The binder covers a patch of the target made of beta strands and the loops and helices around them, where aromatic and aliphatic side chains lie beside exposed backbone and several acidic residues. The target is a GIY-YIG domain-containing protein from Hyphomonadaceae, possibly just one domain of it, and the binder is an antibody Fv.

Target sequence: MRDAGPAIWIYMLRCSNGAYYTGTYRGADVTVRVYEHNTRKFADSYTGRYLPVELAWCAASESIIDAVAFERQIKGWSRAKKDALIRGDYDALPALSRNRQQRNTSS

Starting design: VH: QVQLQESGPGLVKPSETLSLTCTVSGYSITRFFDWNWIRQPFGKGLEWMGYISSRGGTYFNPSLKNRVTISRDTSKNQFSLKLSSVTAADTAVYYCARTDSMFALGYWGQGTTVTVSS VL: DIQMTQSPSSLSASVGDRVTITCRASQDISKFLNWYQQKPGKAPKLLIYYASRLQSGVPSRFSGSGSGTDYTFTISSLQPEDIATYFCQQGYTYPSTFGGGTKLEIK

Backbone model:
């Protein structure tokens, strides 16, 4: 997303051990963040122990507050839910379905 | 199930404004994903026209020279397209679609044909 | 704007044939390349996203590959119901742009 899209990304990486890492990124191009992980800019993070990483999923938001909230939800999801997100199987995802909470939908 | 459905007049006179509405069920347009308009002139390829985000921000294809407006009615879970100053070149099938994973367009409406003719 | 050059513009093949369609982007799009099937009178249907990932519910005979500027879509064994026009789309930068399409017919 460059030049006109939202500047805030939510992303998920697949690490070399198969684990998922979730983060947010402010910038024009989320692939810059993937490069930063792979060149050990974040050597002390979980990803630094299990390189290389690859982009598993991403989305963009206009709101840092919304992006952080959604990233926290994804981080707490089971492996099966994260796999469903990556596949685009949103019917399997309670935060993106209509009926689990006090509201019509939850993220 | 997320479902999208376009509605609006099928015939528009030259120089007037084309106006279409997409009704979304099964997902709130204010939650997370972006909501797009795409068109396909007869015998031609697909052209992305613009989006409205979950927070109401918009971006439009510069090729449409500021003739496009996209808006929403969150109480009806609808978003709408206006295309001003239409000509015969704007005759097309118009689709609404949701931006999904990796900026793919995962959910599409059935499409609605708009003919620009006197 | 990123130009998407899709080839061939049409092709004819027999049931059971392997079919290959290519898209070339005018610049590196970092695998943000999606493939759609459009049957006459119908909306496009997403088949492949992020160059190689199969959308939920899509038969495994469909596949995609590529990186950088060059991307390939393959049907491993053509079926009668695969008669359609196929489009690529880059989701890397706005405005999002589509290839010109490939009309696929059965001999």
């Amino acid at each position: 997303m460059r030049d006109a899209g939202p500047a805030i990304w939510i992303y998920m990486l697949r690490c070399s051990n198969g684990a998922y890492y979730t983060g947010t990124y402010r910038g024009a191009d989320v692939t810059v963040r993937v490069y930063e992980h792979n060149t050990r800019k974040f050597a002390d993070s979980y990803t630094g122990r299990y390189l290389p990483v690859e982009l598993a999923w991403c989305a963009a938001s206009e709101s840092i507050i919304d992006a952080v909230a959604f990233e926290r939800q994804i981080k707490g999801w089971s492996r099966a839910k994260k796999d469903a997100l990556i596949r685009g199987d949103y019917d399997a995802l309670p935060a993106l379905s209509r009926n689990r909470q006090q509201r019509n939908t939850s993220s | 199930q997320v479902q999208l459905q376009e509605s609006g007049p099928g015939l528009v006179k030259p120089s007037e404004t084309l106006s279409l509405t997409c009704t979304v069920s099964g997902y709130s347009i204010t939650r997370f994903f972006d909501w797009n308009w795409i068109r396909q002139p007869f015998g031609k390829g697909l052209e992305w026209m613009g989006y409205i985000s979950s927070r109401g921000g918009t971006y439009f294809n510069p090729s449409l020279k500021n003739r496009v407006t996209i808006s929403r009615d969150t109480s009806k879970n609808q978003f709408s397209l206006k295309l001003s100053s239409v000509t015969a070149a704007d005759t097309a099938v118009y689709y609404c679609a949701r931006t999904d994973s990796m900026f793919a367009l995962g959910y599409w409406g059935q499409g609605t044909t708009v003919t620009v003719s006197s | 704007d990123i130009q998407m050059t899709q080839s061939p513009s049409s092709l004819s093949a027999s049931v059971g044939d392997r079919v290959t369609i290519t898209c070339r982007a005018s610049q590196d799009i970092s695998k943000f390349l999606n493939w759609y099937q459009q049957k006459p009178g119908k909306a496009p249907k997403l088949l492949i996203y992020y160059a190689s990932r199969l959308q939920s519910g899509v038969p495994s005979r469909f596949s995609g590959s590529g990186s950088g500027t060059d991307y390939t879509f393959t049907i491993s064994s053509l079926q009668p119901e695969d008669i359609a026009t196929y489009f690529c789309q880059q989701g890397y930068t706005y405005p999002s742009t589509f290839g010109g399409g490939t009309k696929l017919e059965i001999k």

All structures and binding effects here are computed from a model of the interface, and none is measured. Numbering is sequential along each chain rather than by an antibody scheme. Binder residues are marked VH or VL, and all others belong to the target. Each variant is compared with the parent sequence, the best design up to that point.

The first replacement is A to R at position 104 of VH, in CDR-H3, where the alanine makes no steady contact with the target. Predicted binding is essentially unchanged, and the parent sequence stays. The arginine hydrogen bonds to the backbone of I86, and VH R31 gains contacts with L96 and R98, but the backbone of VH S101 loses its bond to Y90. These gains and losses may cancel.

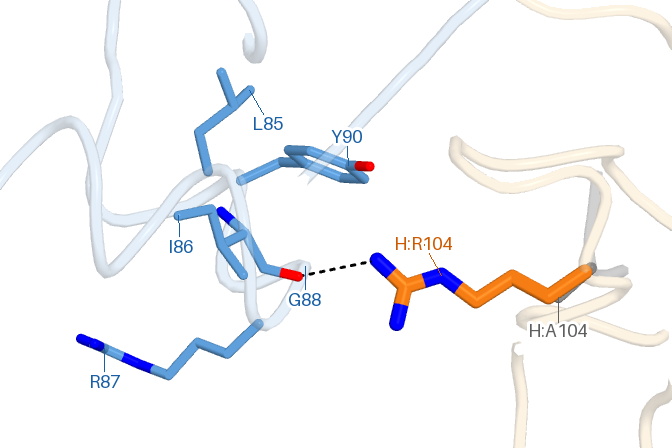
VH A to R at position 104 beside target I86, R87 and Y90, with the old side chain gray, the new one orange and target residues blue. Here and below, any dashes link polar atoms that lie close in one sampled model; the discussion ignores those that don't recur across predictions.

In the same loop, D to N at position 100 of VH changes an aspartate that rests against Y90. The variant comes out behind in the prediction and is set aside. It yields no reliable model of the complex, so its contacts are unknown. Asparagine is nearly the same size as aspartate, which suggests that the charge or the hydrogen-bonding pattern matters.

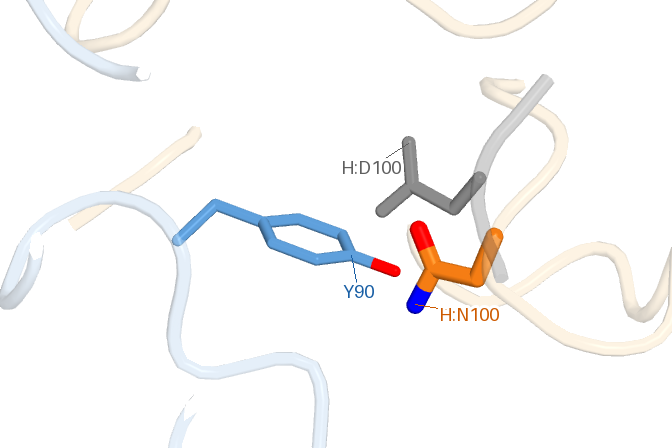
VH D to N at position 100, with target Y90.

The next variant pairs D to E at position 34 of VH with S to D at position 30 of VL. The aspartate, in CDR-H1, has no steady target contact, and the serine, in CDR-L1, only grazes T31. This is a far poorer predicted binder, with no dependable placement on the target. A new acid near D29 could be repelled, or the longer glutamate could fit badly, but the two effects cannot be separated.

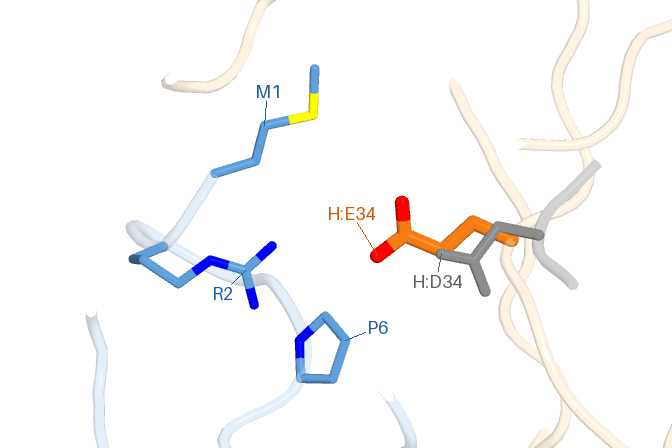
VH D to E at position 34, with target M1, R2 and P6.

R to G at position 55 of VH comes together with Y to G at position 50 of VL. The CDR-H2 arginine lies against S63 and forms a salt bridge with D66, while the CDR-L2 tyrosine leans on L55. The pair is predicted to be severely damaging, and the binding arrangement becomes uncertain. Losing the charge pair, losing the ring or loosening the loops could each contribute.

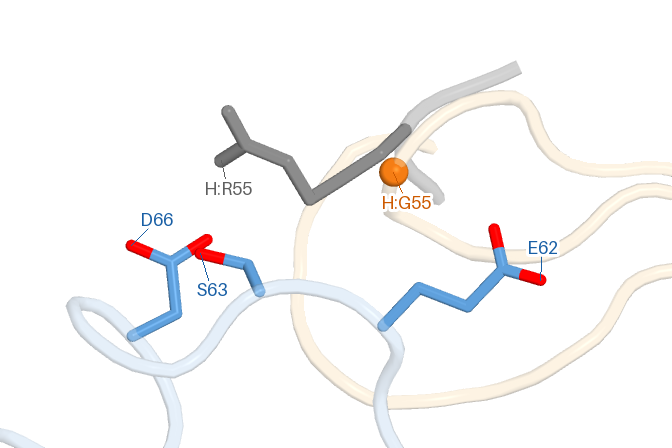
VH R to G at position 55, with target E62, S63 and D66.

Back in CDR-H3, F to G at position 103 of VH removes a ring that touches M1, W9 and A60. Predicted binding is reduced, and the model cannot settle on a complex. Glycine probably leaves W9 uncovered and may also make the loop too flexible.

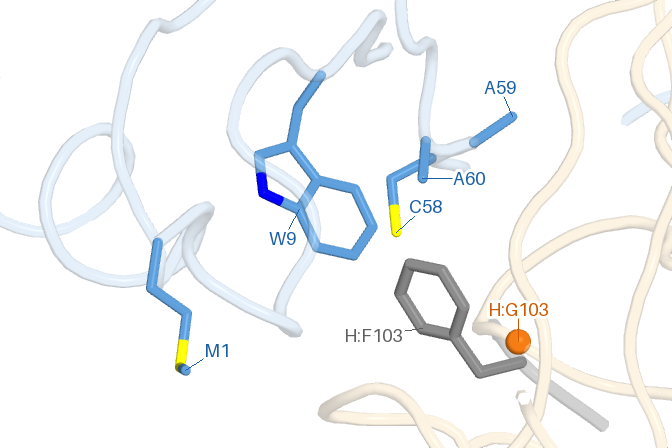
VH F to G at position 103, with target M1, W9 and A60.

D to E at position 100 of VH returns to the aspartate beside Y90, keeping the charge and adding a methylene group. This replacement is expected to hurt, and again there is no trustworthy structure to inspect. Taken with the asparagine result, it suggests that the site needs both the carboxylate and the short reach of aspartate.

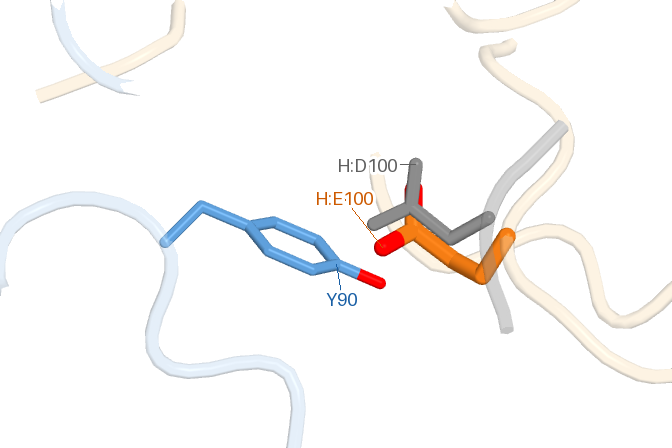
VH D to E at position 100, with target Y90.

In CDR-L1, F to Y at position 32 of VL adds a hydroxyl to a ring that sits against C58. The variant falls far behind in the prediction, with its position on the target unresolved. One plausible reason is that the hydroxyl enters a snug, nonpolar space with no hydrogen-bond partner.

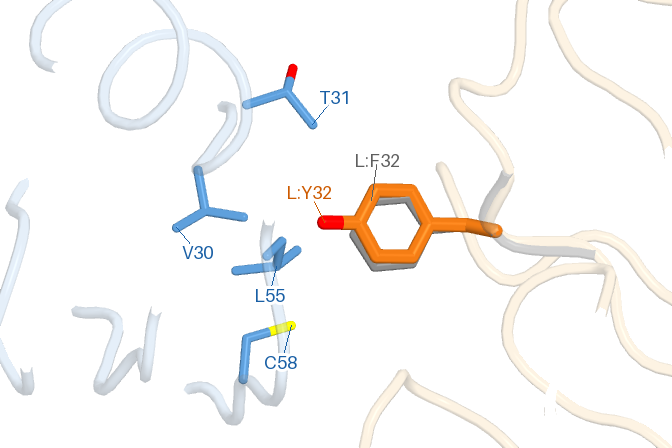
VL F to Y at position 32, with the variant laid onto the earlier design's pose and target V30, T31, L55 and C58 drawn.

Another variant combines R to Y at position 31 of VH with F to Y at position 32 of VL. The CDR-H1 arginine hydrogen bonds to the backbone of A95, and the phenylalanine is the one against C58. Predicted binding is greatly reduced, and no convincing complex emerges. The VL replacement already does this alone, so little can be learned about VH position 31.

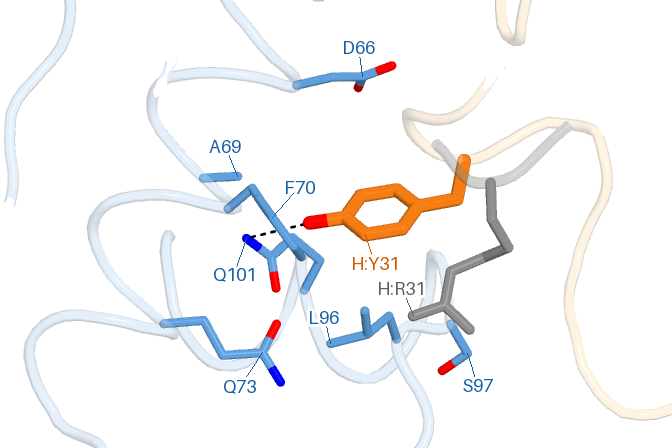
VH R to Y at position 31, with target residues including D66, F70 and L96.

F to L at position 32 of VL swaps the ring on C58 for a branched aliphatic side chain. It is predicted to be highly damaging and leaves no reliable contacts to read. Since both leucine and tyrosine fare badly, the site seems to want something flat as well as nonpolar. The starting design is still the parent sequence.

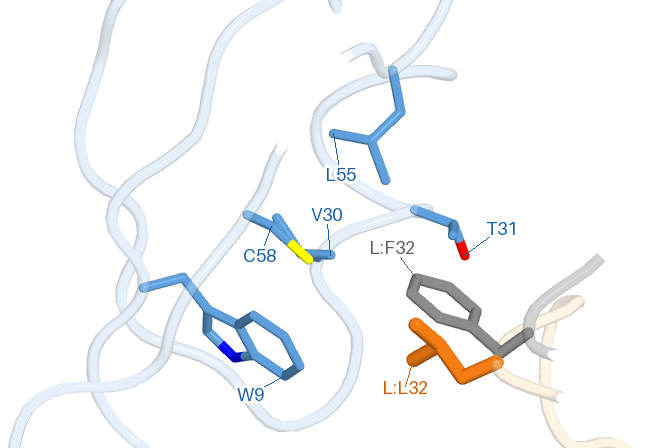
VL F to L at position 32, with target W9, V30, T31, L55 and C58.

Within CDR-H3, M to F at position 102 of VH is paired with A to R at position 104 of VH. The methionine lies along L55, W57 and C58, while the alanine has no steady partner. The variant is a much better predicted binder and becomes the parent sequence, carrying both replacements forward.

VH F102 keeps the methionine's contacts, adds A56 and forms a backbone-to-backbone hydrogen bond with C58, whereas VH R104 only brushes I86. New hydrogen bonds also link VH D100 to Y90, VL S30 to D29 and the VH Q1 backbone to D91. The bonds from VH S101 to Y90 and VL Y49 to I86 disappear, as does the packing of VL R53 on A56. Because the arginine alone made little difference, the phenylalanine is the likelier cause, though it is not tested alone. Its rigid ring may seat the loop more firmly along the strand.

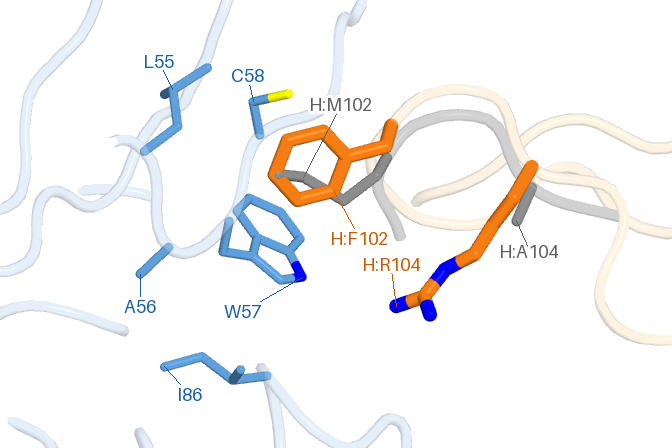
VH M to F at position 102 and A to R at position 104, with target L55, A56, W57, C58 and I86.

In CDR-H1, F to N at position 32 of VH alters a ring nestled among I10, W57, A59 and F70. The variant comes out far behind in the prediction and is dropped. The asparagine holds no steady contact, and VH R55 stops packing against D66. A small polar amide is probably unable to fill this hydrophobic pocket.

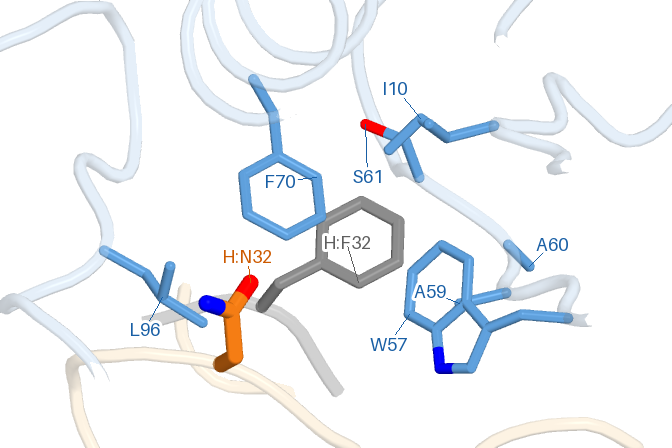
VH F to N at position 32, with target residues including I10, W57, A59 and F70.

F to T at position 103 of VH changes the ring that now touches R2, W9 and A60. The replacement is predicted to be tolerated, without displacing the parent sequence. Threonine keeps the contact with W9, and VL F32 picks up V30. A modest side chain may therefore suffice where glycine did not, although glycine was tried in an earlier parent sequence.

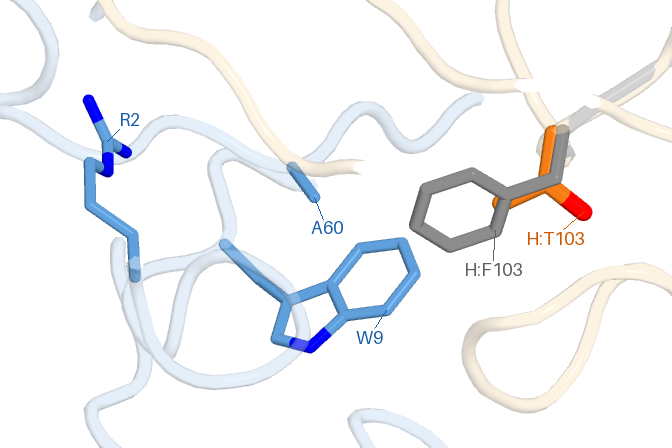
VH F to T at position 103, with target R2, W9 and A60.

The following variant has F to Y at position 33 and R to Q at position 55, both in VH. The CDR-H1 phenylalanine contacts W57 and Y90, and the arginine both packs and pairs its charge with D66. Together the replacements are expected to hurt, so neither is kept. The tyrosine makes only glancing contact with W57, L85 and Y90, while the glutamine touches S63 and offers D66 a neutral hydrogen bond. Looser packing, the missing salt bridge or both could be responsible.

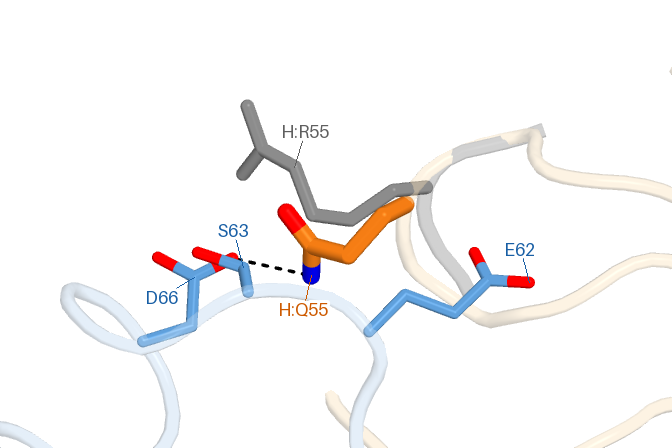
VH R to Q at position 55, with target E62, S63 and D66.

Also in VH, S to D at position 28 accompanies S to R at position 53. The former serine, in CDR-H1, skims R98, and the latter, in CDR-H2, hydrogen bonds to E62. Predicted binding stays about level, and the parent sequence is retained. The aspartate finds no steady partner, and the arginine lies against E62 without forming a salt bridge. VH R55 adds packing and a backbone hydrogen bond there, so one set of contacts may simply substitute for another.

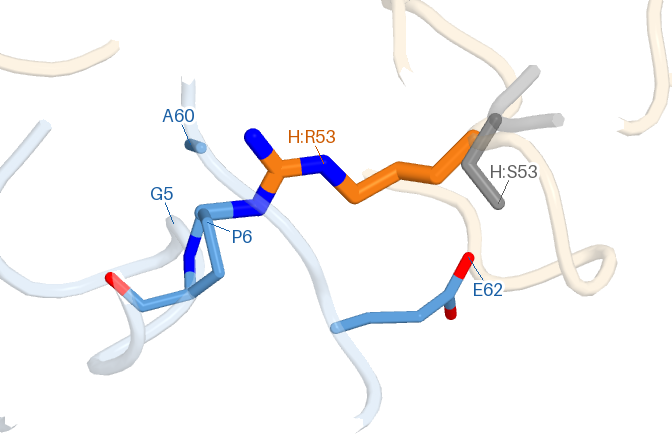
VH S to R at position 53, with target G5, P6, A60 and E62.

Y to L at position 51 of VH changes a CDR-H2 tyrosine in faint contact with R2 and A4. The prediction is essentially unchanged, and the leucine is not adopted. It has no steady target contact, while VH Y59 gains a hydrogen bond to E62. The tyrosine apparently contributes little in this parent sequence.

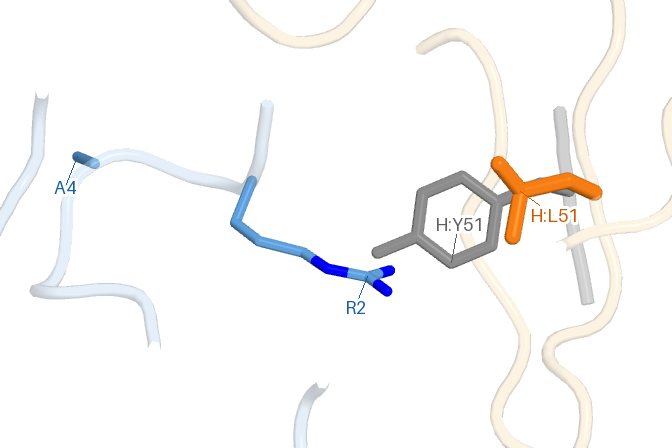
VH Y to L at position 51, with target R2 and A4.

S to H at position 30 of VL enlarges the serine that now hydrogen bonds to D29. The result is a poorer predicted binder, and the serine stays. Histidine bonds to T31 instead, suggesting that a small hydroxyl is better placed to meet the D29 carboxylate. That would also fit the earlier variant with aspartate here, though it carried a second replacement.

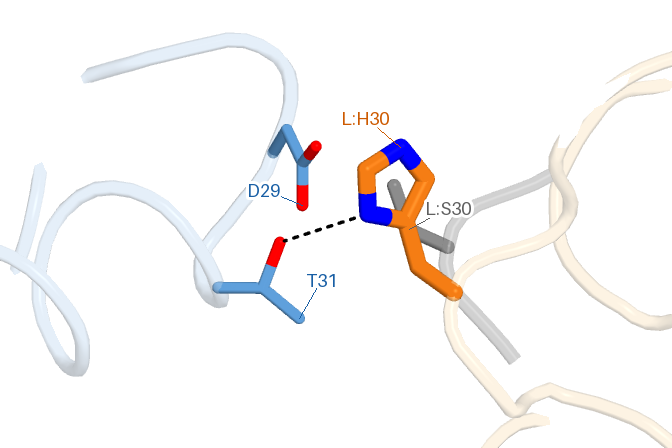
VL S to H at position 30, with target D29 and T31.

In CDR-L3, P to R at position 95 of VL changes a proline with no steady target contact. This is predicted to be advantageous, and the arginine joins the parent sequence. It makes no steady contact either, although VH R55 now packs against E62 and VH Y59 hydrogen bonds to it. The contacts do not clearly explain the gain, which might come from altered loop shape or added positive charge.

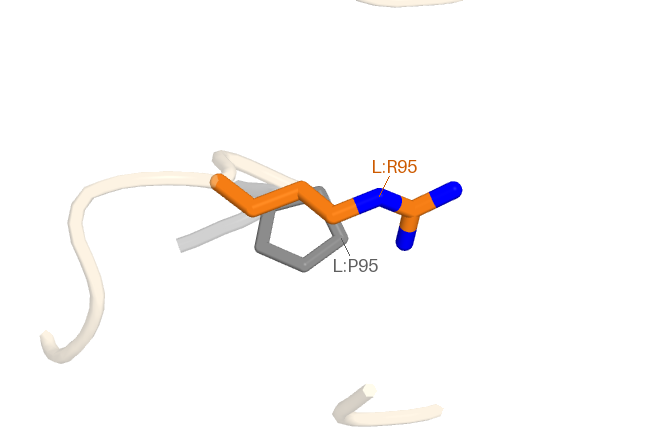
VL P to R at position 95, with no target residue near enough to be drawn.

D to Q at position 34 of VH revisits the CDR-H1 aspartate, which still lacks a steady partner on the target. Predicted binding is improved, and the replacement is kept. Glutamine hydrogen bonds to the backbone of A60, and VH Y51 and VL Y94 both gain contact with P6. VH R55 no longer packs on E62, nor VL F32 on W9. The amide probably helps because it has more reach than aspartate and, unlike the equally long glutamate, is neutral and can donate a hydrogen bond.

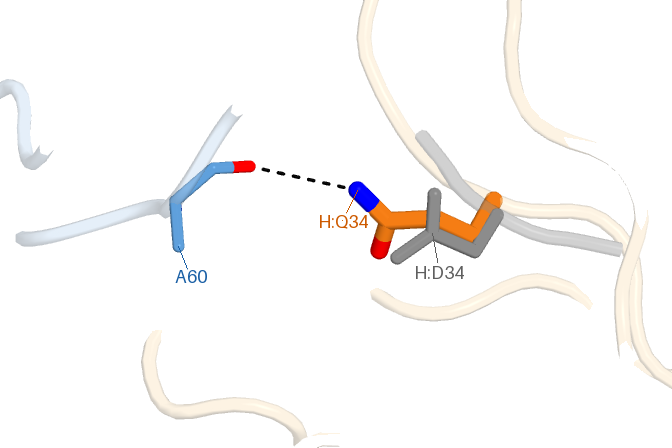
VH D to Q at position 34, with target A60.

This variant is the best overall and a far better predicted binder than the starting design. It carries VH Q34, F102 and R104 along with VL R95. Its interface is modelled with confidence, and here VL R95 forms a salt bridge with D3.

Final design: VH: QVQLQESGPGLVKPSETLSLTCTVSGYSITRFFQWNWIRQPFGKGLEWMGYISSRGGTYFNPSLKNRVTISRDTSKNQFSLKLSSVTAADTAVYYCARTDSFFRLGYWGQGTTVTVSS VL: DIQMTQSPSSLSASVGDRVTITCRASQDISKFLNWYQQKPGKAPKLLIYYASRLQSGVPSRFSGSGSGTDYTFTISSLQPEDIATYFCQQGYTYRSTFGGGTKLEIK

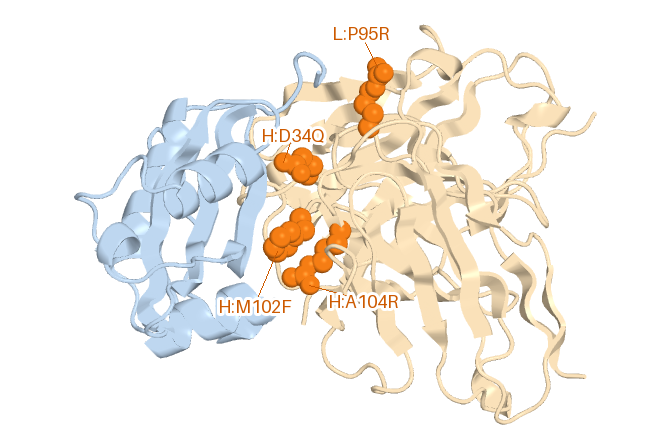
The whole final complex, with the target pale blue, the binder pale orange and side chains that differ from the start as orange spheres.

For this target, the predictions favor nonpolar rings around the strand from L55 to S61. Phenylalanine suits VH 32 in the pocket by I10, A59 and F70, VH 102 along L55 to C58, and VL 32 against C58. Around this core they favor well-placed polar groups: glutamine at VH 34 for the A60 backbone, aspartate at VH 100 for Y90, serine at VL 30 for D29, and arginine at VL 95 near D3. Keeping VH F33 on Y90 and VH R55 on D66 also looks prudent, though neither was changed alone. There appears to be more freedom at VH 28, 51, 53 and 104, and threonine can serve at VH 103.

The predictions argue against asparagine in the VH 32 pocket, glycine at VH 103 and histidine at VL 30. They also discourage seemingly conservative replacements at closely fitted sites, namely tyrosine or leucine at VL 32 and asparagine or glutamate at VH 100.